A single tryptophan, the only one in the target's sequence, sits in a loop at one end of this binding site. Beyond it runs a long helix that mixes isoleucines and phenylalanines with charged and polar side chains. The target is a bacterial type I restriction modification DNA specificity domain-containing protein, and its partner here was a 66-residue minibinder with two helices joined by a loop. All the structures and binding outcomes below were predicted by computation, not measured.

Target sequence: MVAKKDKVGNVPNSEFEDDWSKRSLGDVFEFKVTNSFSRENLNYETGKVKNIHYGDIHTKFQTLFDITQEQVPFINEDVSITRISEDFYCKEGDVIFADASLDDVGKSIEIVNINKEKLLAGLHTLLARPIAKCFKNGFTGYLVKSNSVRAQIKKEAQGSKVLSISVGRISKVELLFPSLIEQHKIAKFLASIDLRITTQSKIIEDAFEQRIKTIIF

Starting binder: PTEFERIVEEHERLIEDIMRIKRQYGEFFTEEFLKTSENFIKLHKKVKALVEILKERRRRARRRRN

In silico complex, binder last:
């Protein structure tokens, strides 16, 4: 049985990369205005509109942001939001970058489920909305967190102690991505593996702690 | 095969899946995912070592009864 060189997918070689697209982030995303609300403007008890604080992008939120699975604060009732354009509210498919950090500037999330809730992005965030149909839902978050993209963001970042990145600088980032069909496959694999690792790590920790107690006592 | 032996076998399959997907799609592995998978592999090695200890204790217990 001789494998034919012309068959893509059955022969392990370098030809799988031929149909990848290359576009700058600024060419395929449009940046929206974000607010400057800090944690003192937010609460976890009551409200009508939720607000993403950039610190939570660094410390809490998953790559694929599902509003029903995340603890997101409300904007305090005494903060006026009546003049904020509907276009600046977060939508599914939006990417939010934290534009300031000590060591992981431009860390990001993709909004994959907003559950018809109202959501804004706040202090030290960049809100990027896709303007081209280049990306499968649930792939974009992994793309913008990829090794190549993170390396470019770090190169474009400015500052000494606290690093930051502007819309103009992050717009220069080059995105390299496959077809929508391949994006779907990649997104499914990564999300599944990520869940399996998280689940199995907890099972190991629980079993290891229980077993250590049995051995000692 | 015990419960822990089944856990170890499932974890070895997961590690194989991680390595296969890393070879194919490693560009999309986030820094967090890479760190988490490395920590999982280290933890798996500790669990596997514990399972081997438990197997040896069972062999010794069986030899004493004979």
């Amino acid at each position: 049985m001789v494998a034919k060189k012309d068959k893509v997918g059955n022969v392990p070689n370098s030809e799988f990369e031929d149909d990848w697209s290359k576009r700058s982030l600024g060419d395929v995303f449009e940046f929206k205005v974000t607010n400057s609300f800090s944690r003192e403007n937010l609460n976890y008890e009551t409200g009508k509109v939720k607000n993403i604080h950039y610190g939570d992008i660094h410390t809490k939120f998953q790559t694929l942001f599902d509003i029903t699975q995340e603890q997101v604060p409300f904007i305090n009732e005494d903060v006026s939001i009546t003049r904020i354009s509907e276009d600046f509210y977060c939508k599914e498919g939006d990417v939010i970058f934290a534009d300031a950090s000590l060591d992981d500037v431009g860390k990001s999330i993709e909004i994959v489920n907003i559950n018809k809730e109202k959501l804004l992005a706040g202090l030290h965030t960049l809100l990027a909305r896709p303007i081209a149909k280049c990306f499968k839902n649930g792939f974009t978050g992994y793309l913008v967190k990829s090794n190549s993209v993170r390396a470019q963001i770090k190169k474009e970042a400015q500052g000494s102690k606290v690093l930051s990145i502007s819309v103009g600088r992050i717009s220069k980032v080059e995105l390299l991505f496959p077809s929508l069909i391949e994006q779907h496959k990649i997104a499914k694999f990564l999300a599944s593996i990520d869940l399996r690792i998280t689940t199995q790590s907890k099972i190991i920790e629980d079993a290891f702690e229980q077993r250590i107690k049995t051995i000692i006592f | 095969p015990t419960e822990f032996e089944r856990i170890v076998e499932e974890h070895e399959r997961l590690i194989e899946d991680i390595m296969r997907i890393k070879r194919q799609y490693g560009e999309f592995f986030t820094e967090e995912f890479l760190k988490t998978s490395e920590n999982f592999i280290k933890l798996h090695k500790k669990v596997k070592a514990l399972v081997e200890i438990l197997k040896e204790r069972r062999r010794r217990a069986r030899r004493r009864r004979n």

In the starting model, both binder helices lay along the target's long helix, while the binder's loop placed Phe28 against that tryptophan, Trp20. Each variant was built on the best design so far, the baseline, and compared with it.

## Variant 1: Phe40→Leu

If I had to sum up the predicted effect of Phe40→Leu in a word, it'd be neutral. On the binder's second helix, Phe40 had rested against the target's Gln200 and Ile204. The smaller leucine met target Ile197 instead, while binder Phe4 picked up target Phe208 and binder Leu50 reached target Ile212 and Ile215. One set of hydrophobic contacts seems to have stood in for another. The starting design remained the baseline.

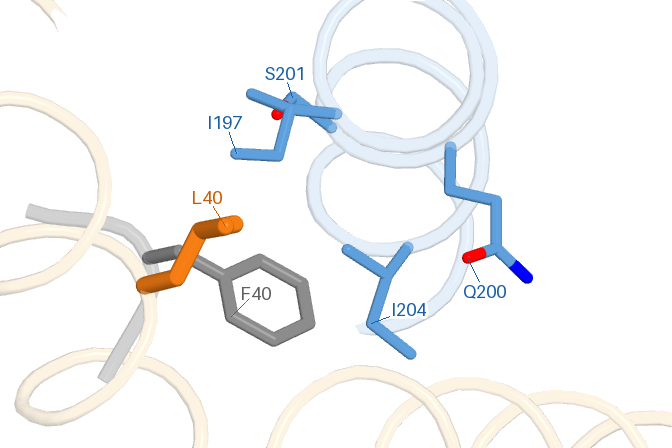
Phe40→Leu, with the old side chain in gray, the new one in orange, and target Ile197, Gln200, Ser201 and Ile204 in blue. Dashes in these pictures mark polar contacts in a single prediction; the text counts only contacts that most of the models share.

## Variant 2: Glu10→Arg

In terms of modelled binding, Glu10→Arg was neither a gain nor a loss. This position on the first helix only grazed the target's Gln200, whichever side chain it carried. With so little contact in this model, reversing the charge probably had little to disturb. The replacement was not kept.

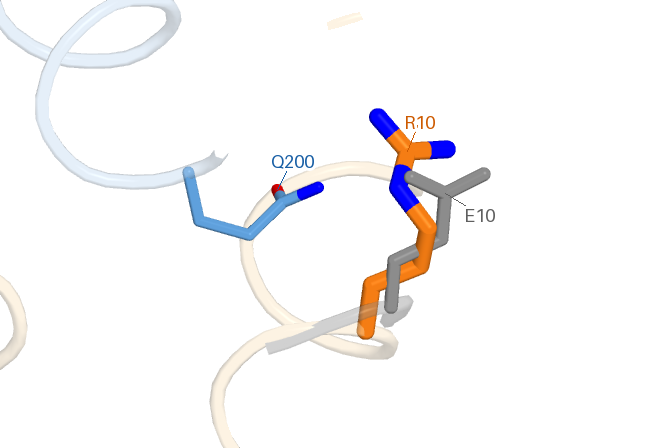
Glu10→Arg beside the target's Gln200.

## Variant 3: Ile18→Gln/Leu54→Asp

Introducing Ile18→Gln/Leu54→Asp lowered the binder's predicted affinity. Ile18, on the first helix, had covered target Ile193 and Ile197, and Leu54, on the second, had leaned on target Arg211. The variant could not be placed reliably on the target, so its contacts are unknown. Making two hydrophobic contact residues polar plausibly cost packing, though neither can be blamed alone. The baseline stood.

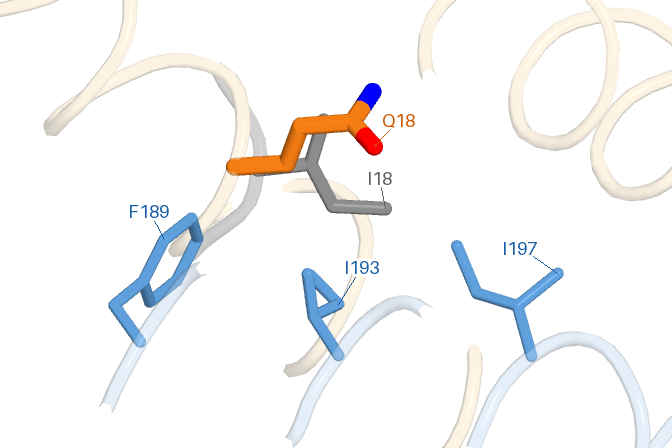
Ile18→Gln with the target's Phe189, Ile193 and Ile197.

## Variant 4: Ile21→Glu/Glu31→Gln

With Ile21→Glu/Glu31→Gln, predicted binding suffered. The binder's Ile21 had sat against target Phe189 and Ile193, and its Glu31, at the start of the second helix, had formed a salt bridge with target Lys154. Again no trustworthy arrangement emerged. A carboxylate facing a greasy patch is costly to strip of water, and glutamine cannot form a salt bridge, so either could have contributed. Both were dropped.

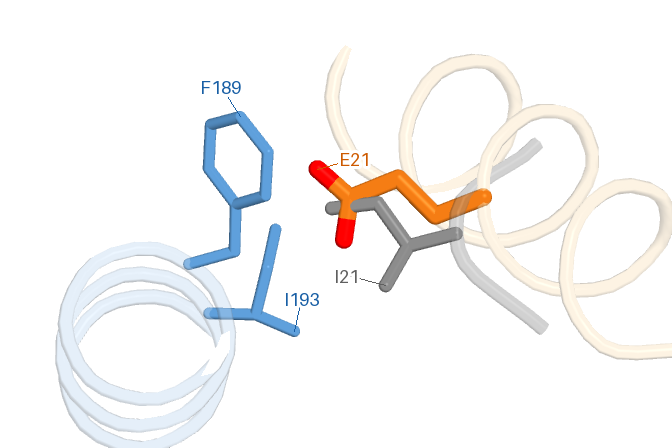
Ile21→Glu near target Phe189 and Ile193, with the variant laid onto the earlier design's pose.

## Variant 5: Leu14→Glu/Thr36→Phe

In a word, the forecast for Leu14→Glu/Thr36→Phe was worse. From opposite binder helices, Leu14 and Thr36 had both touched target Ile197, with Leu14 also lying against target Arg196 and Gln200. The new complex was too uncertain to read. Glutamate may have spoiled the nonpolar cover over Ile197, or the bulky ring may have crowded it. The baseline did not change.

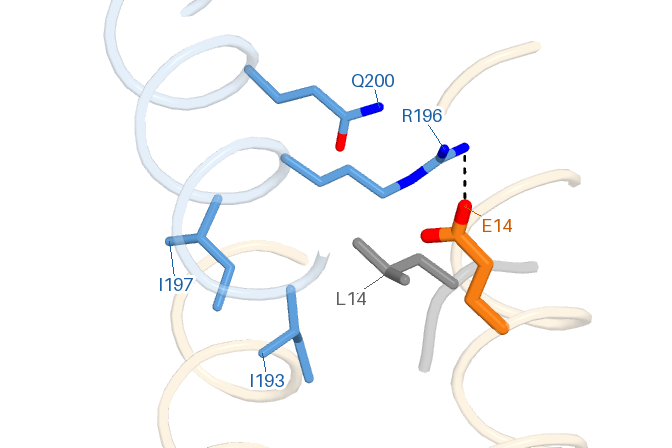
Leu14→Glu among the target's Ile193, Arg196, Ile197 and Gln200.

## Variant 6: Phe33→Leu

For predicted binding, Phe33→Leu was a large improvement over the baseline. Early in the second helix, Phe33 had contacted target Ile193, Asp194 and Ile197, and leucine kept only the first two. Elsewhere, binder Phe28 gained target Ser146, and binder Leu50 lost target Arg211.

Those small shifts do not explain so large a gain. One possibility is that a smaller side chain, still hydrophobic, let the helix and the adjoining loop settle more comfortably than the rigid ring had. This variant became the baseline.

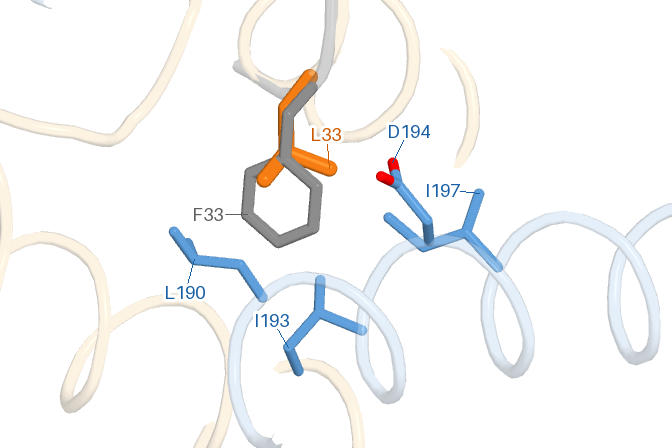
Phe33→Leu with the target's Leu190, Ile193, Asp194 and Ile197.

## Variant 7: Arg13→Gln/Phe29→Leu

Putting Arg13→Gln/Phe29→Leu into the binder reduced its expected affinity. Position 13 only brushed target Arg196, before and after. In the binder's loop, Phe29 had lightly touched target Leu190, and leucine did likewise while also skimming target Asn147. Binder Ile21 gained Leu190, but binder Ile18 lost target Ile193. The cost may have been indirect, since the replaced residues' own contacts say little. Neither replacement was retained.

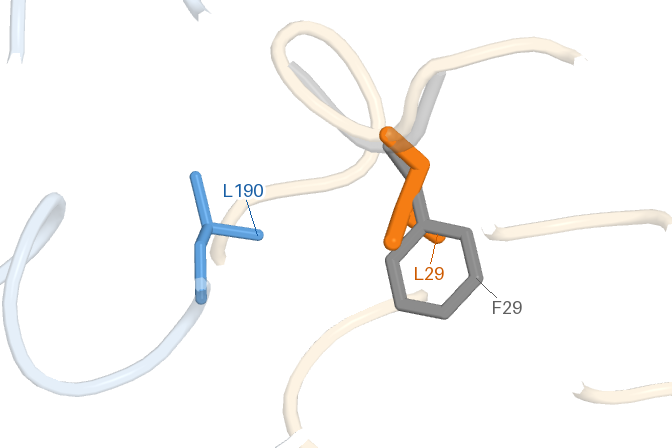
Phe29→Leu next to the target's Leu190.

## Variant 8: Glu10→Asp/Asp17→Asn

As for Glu10→Asp/Asp17→Asn, computed binding weakened. In the current baseline, the binder's Glu10 and Asp17 both formed salt bridges with target Arg196. The shorter Asp10 and the uncharged Asn17 formed none, and binder His11 also lost its hydrogen bond to target Gln200. Losing both acidic partners of the arginine likely outweighed some new packing elsewhere, and the pair was set aside.

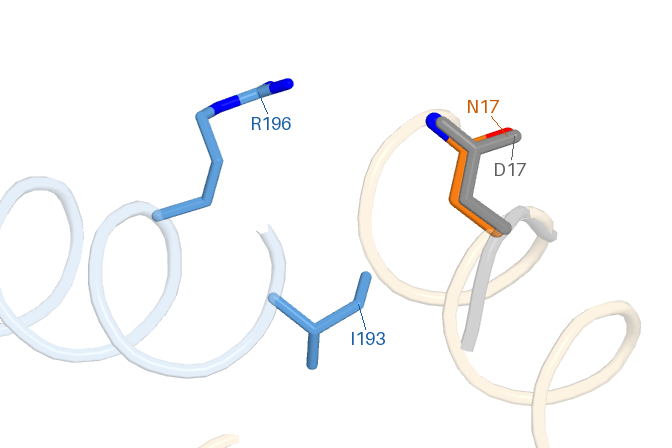
Asp17→Asn with the target's Ile193 and Arg196.

## Variant 9: Glu32→Leu/Leu43→Val

Summed up briefly, the prediction for Glu32→Leu/Leu43→Val was far worse. The binder's Glu32 had paired with two target lysines, Lys107 and Lys145, whereas Leu32 lay against target Tyr142 and Leu190. Further along the second helix, position 43 traded target Ile204 for Ser201. The whole binder shifted, and its Ile18 came off target Ile197. The two salt bridges may have helped hold it in register, although the shorter valine could share the blame. The baseline stayed.

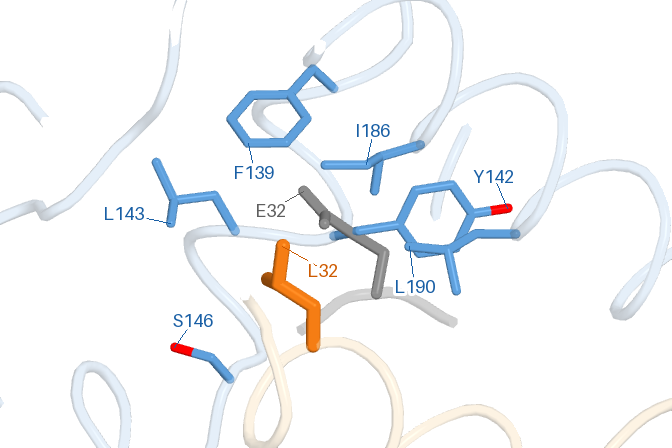
Glu32→Leu near target Phe139, Tyr142, Leu143 and Leu190, with the old binder laid onto the new pose.

## Variant 10: Leu14→Ser/Glu31→Lys

In binding terms, Leu14→Ser/Glu31→Lys was a predicted step backward. Serine hydrogen-bonded to target Arg196 and Gln200 but gave up leucine's packing against them and Ile197. Binder Glu31 had only faint contact with target Lys154 in this baseline. Lys31 formed a salt bridge with target Asp104 but came close to the like-charged target Arg150, and binder Glu32 lost its bridge to target Lys145. The new polar bonds apparently did not repay the lost packing and the awkward charges, and neither replacement went forward.

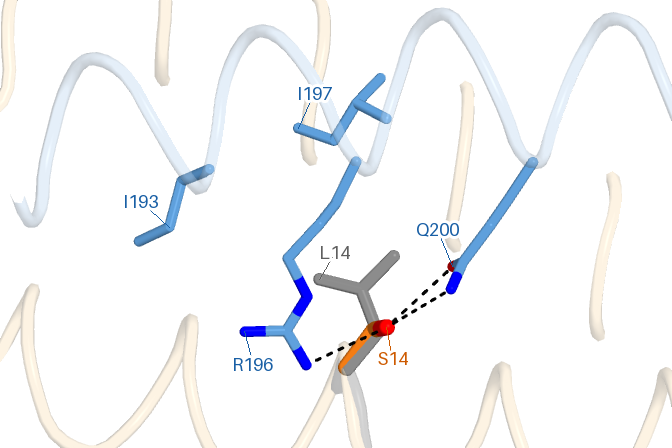
Leu14→Ser with the target's Ile193, Arg196, Ile197 and Gln200.

## Variant 11: Glu27→Arg/Leu54→Ile

Introducing Glu27→Arg/Leu54→Ile kept the modelled affinity about where it was. In the binder's loop, Glu27 had hydrogen-bonded to target Ser146 and to the backbone of Asn147 and Ser148. Arginine left that network and lay against target Trp20. Ile54 made no steady contact where leucine had met target Ile215. Arginine often sits well on an aromatic ring, which may have offset the losses. The baseline was retained.

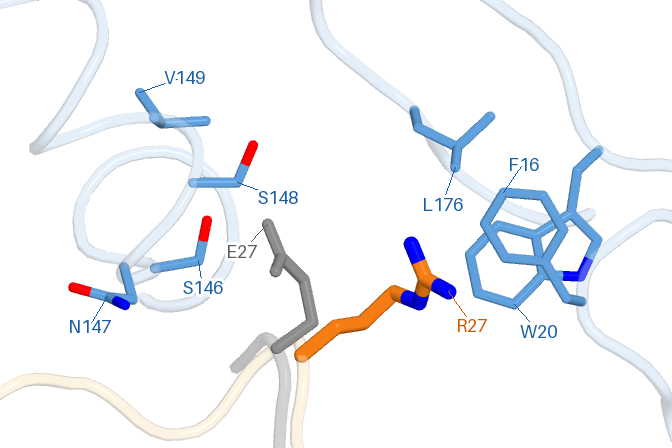
Glu27→Arg with target residues including Trp20, Ser146, Asn147 and Ser148.

## Variant 12: Phe28→Glu/Val47→Phe

In the case of Phe28→Glu/Val47→Phe, predicted binding suffered badly. The binder's Phe28 had nestled among target Trp20, Phe139, Tyr142, Leu143, Ser146 and Ile186, but glutamate merely skimmed target Ser146 and Asn147. On the second helix, Phe47 kept valine's contact with target Ile204 and lost Phe208. The binder moved, and its His11 parted from target Gln200 and Ile204. Withdrawing the ring from a largely hydrophobic pocket looks the likeliest cause, though it was not tested alone. The variant was discarded.

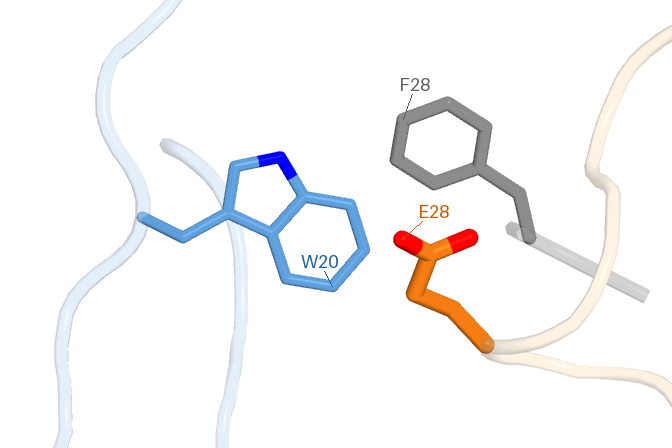
Phe28→Glu and target Trp20, with the old binder laid onto the new pose.

## Variant 13: Arg13→Trp/Glu27→His

My one-word summary of the prediction for Arg13→Trp/Glu27→His would be worse. Trp13, like the arginine before it, hardly touched target Arg196. His27 lost glutamate's hydrogen bonds and made only glancing contact with target Trp20, Ser146, Ser148 and Leu176. Unlike Arg27, it found no firm substitute, which may explain the difference. However, both variants that replaced binder Arg13 fared worse, so that residue may matter more than its contacts suggest. The baseline held.

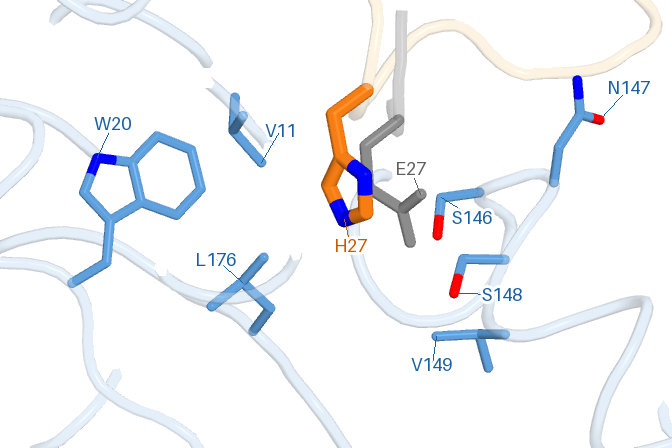
Glu27→His with target residues including Trp20, Ser146, Ser148 and Leu176.

## Variant 14: Thr30→Ser/Val47→Phe

In terms of computed binding, Thr30→Ser/Val47→Phe was an improvement. In the binder's loop, Ser30 preserved threonine's contact with target Lys145. Phe47 kept target Ile204 and Phe208 and added Ala207, while binder Arg20 and Ile21 gained target Phe189 and Leu190, respectively.

A larger ring may have filled the room beside the small alanine, though the serine could also have helped. The result further suggests that Phe28→Glu was the main trouble in variant 12. Both replacements joined the baseline.

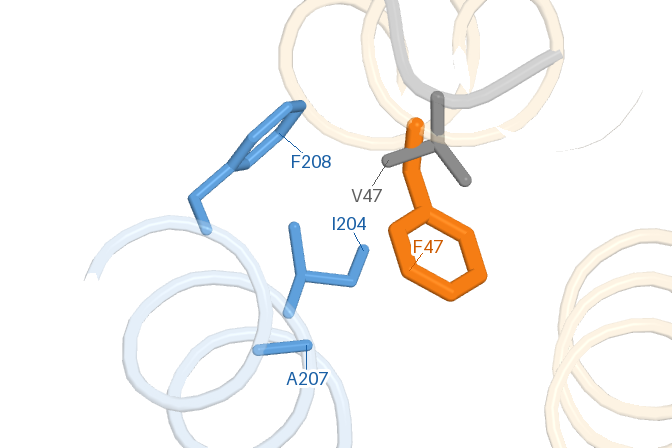
Val47→Phe with the target's Ile204, Ala207 and Phe208.

## Variant 15: Phe4→Asp/His11→Thr

Bringing Phe4→Asp/His11→Thr into the first helix raised the binder's predicted affinity. Phe4 had simply leaned on target Arg211, and aspartate kept that contact while adding a salt bridge. Thr11 preserved histidine's hydrogen bond to target Gln200 and its packing against Ile204. The backbone of binder Ile7 also bonded to Gln200, and binder Thr36 and Phe40 reached target Ile197, although binder Glu10 lost its bridge to target Arg196. Better charge pairing and a more compact side chain may both have contributed, and the pair was kept.

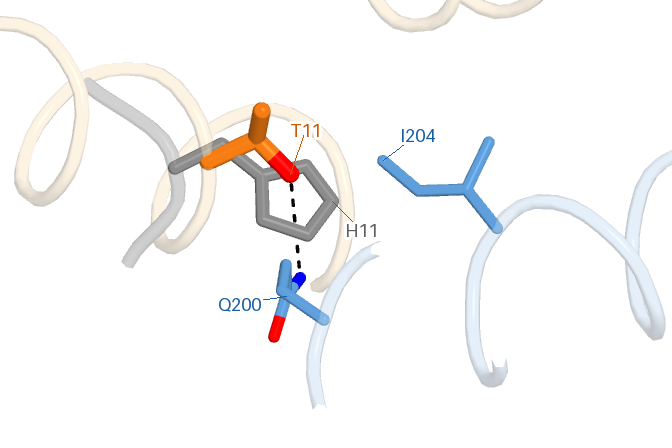
His11→Thr with the target's Gln200 and Ile204.

## What this target wants from a binder

The best design was variant 15, carrying Phe4→Asp/His11→Thr/Thr30→Ser/Phe33→Leu/Val47→Phe. It was predicted to bind far better than the start, and its interface was modelled with confidence.

Final binder: PTEDERIVEETERLIEDIMRIKRQYGEFFSEELLKTSENFIKLHKKFKALVEILKERRRRARRRRN

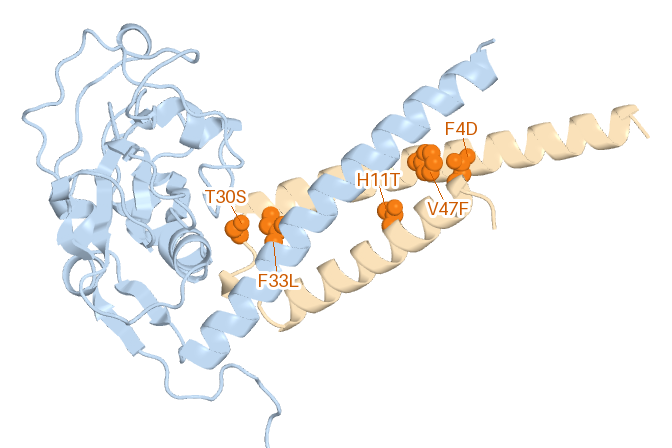
The final complex, with the target in pale blue, the binder in pale orange, and side chains that differ from the start as orange spheres.

The predictions favor a hydrophobic stripe along the target's long helix. Binder Leu14, Ile18 and Ile21 covered target Phe189, Ile193 and Ile197, while binder Phe40, Leu43, Phe47 and Leu50 extended the cover over target Ile204 and Phe208. The preferred size depended on the position. Leucine clearly beat phenylalanine at binder position 33, the two tied at 40, and phenylalanine was part of a gain at 47. In the loop, the models favor keeping the aromatic Phe28 in the pocket beside target Trp20.

Around that core, they favor acidic binder residues facing the target's basic ones: Asp4 with Arg211, Asp17 with Arg196, Glu31 with Lys154, and Glu32 with Lys107 and Lys145. They also favor a hydrogen-bonding side chain at binder position 11 for target Gln200.

They argue against polar or charged residues at binder positions 14, 18, 21 and 28, and against removing the salt bridges at 17 and 32. Those warnings came from paired replacements, so they are firmer as a pattern than as verdicts on single residues.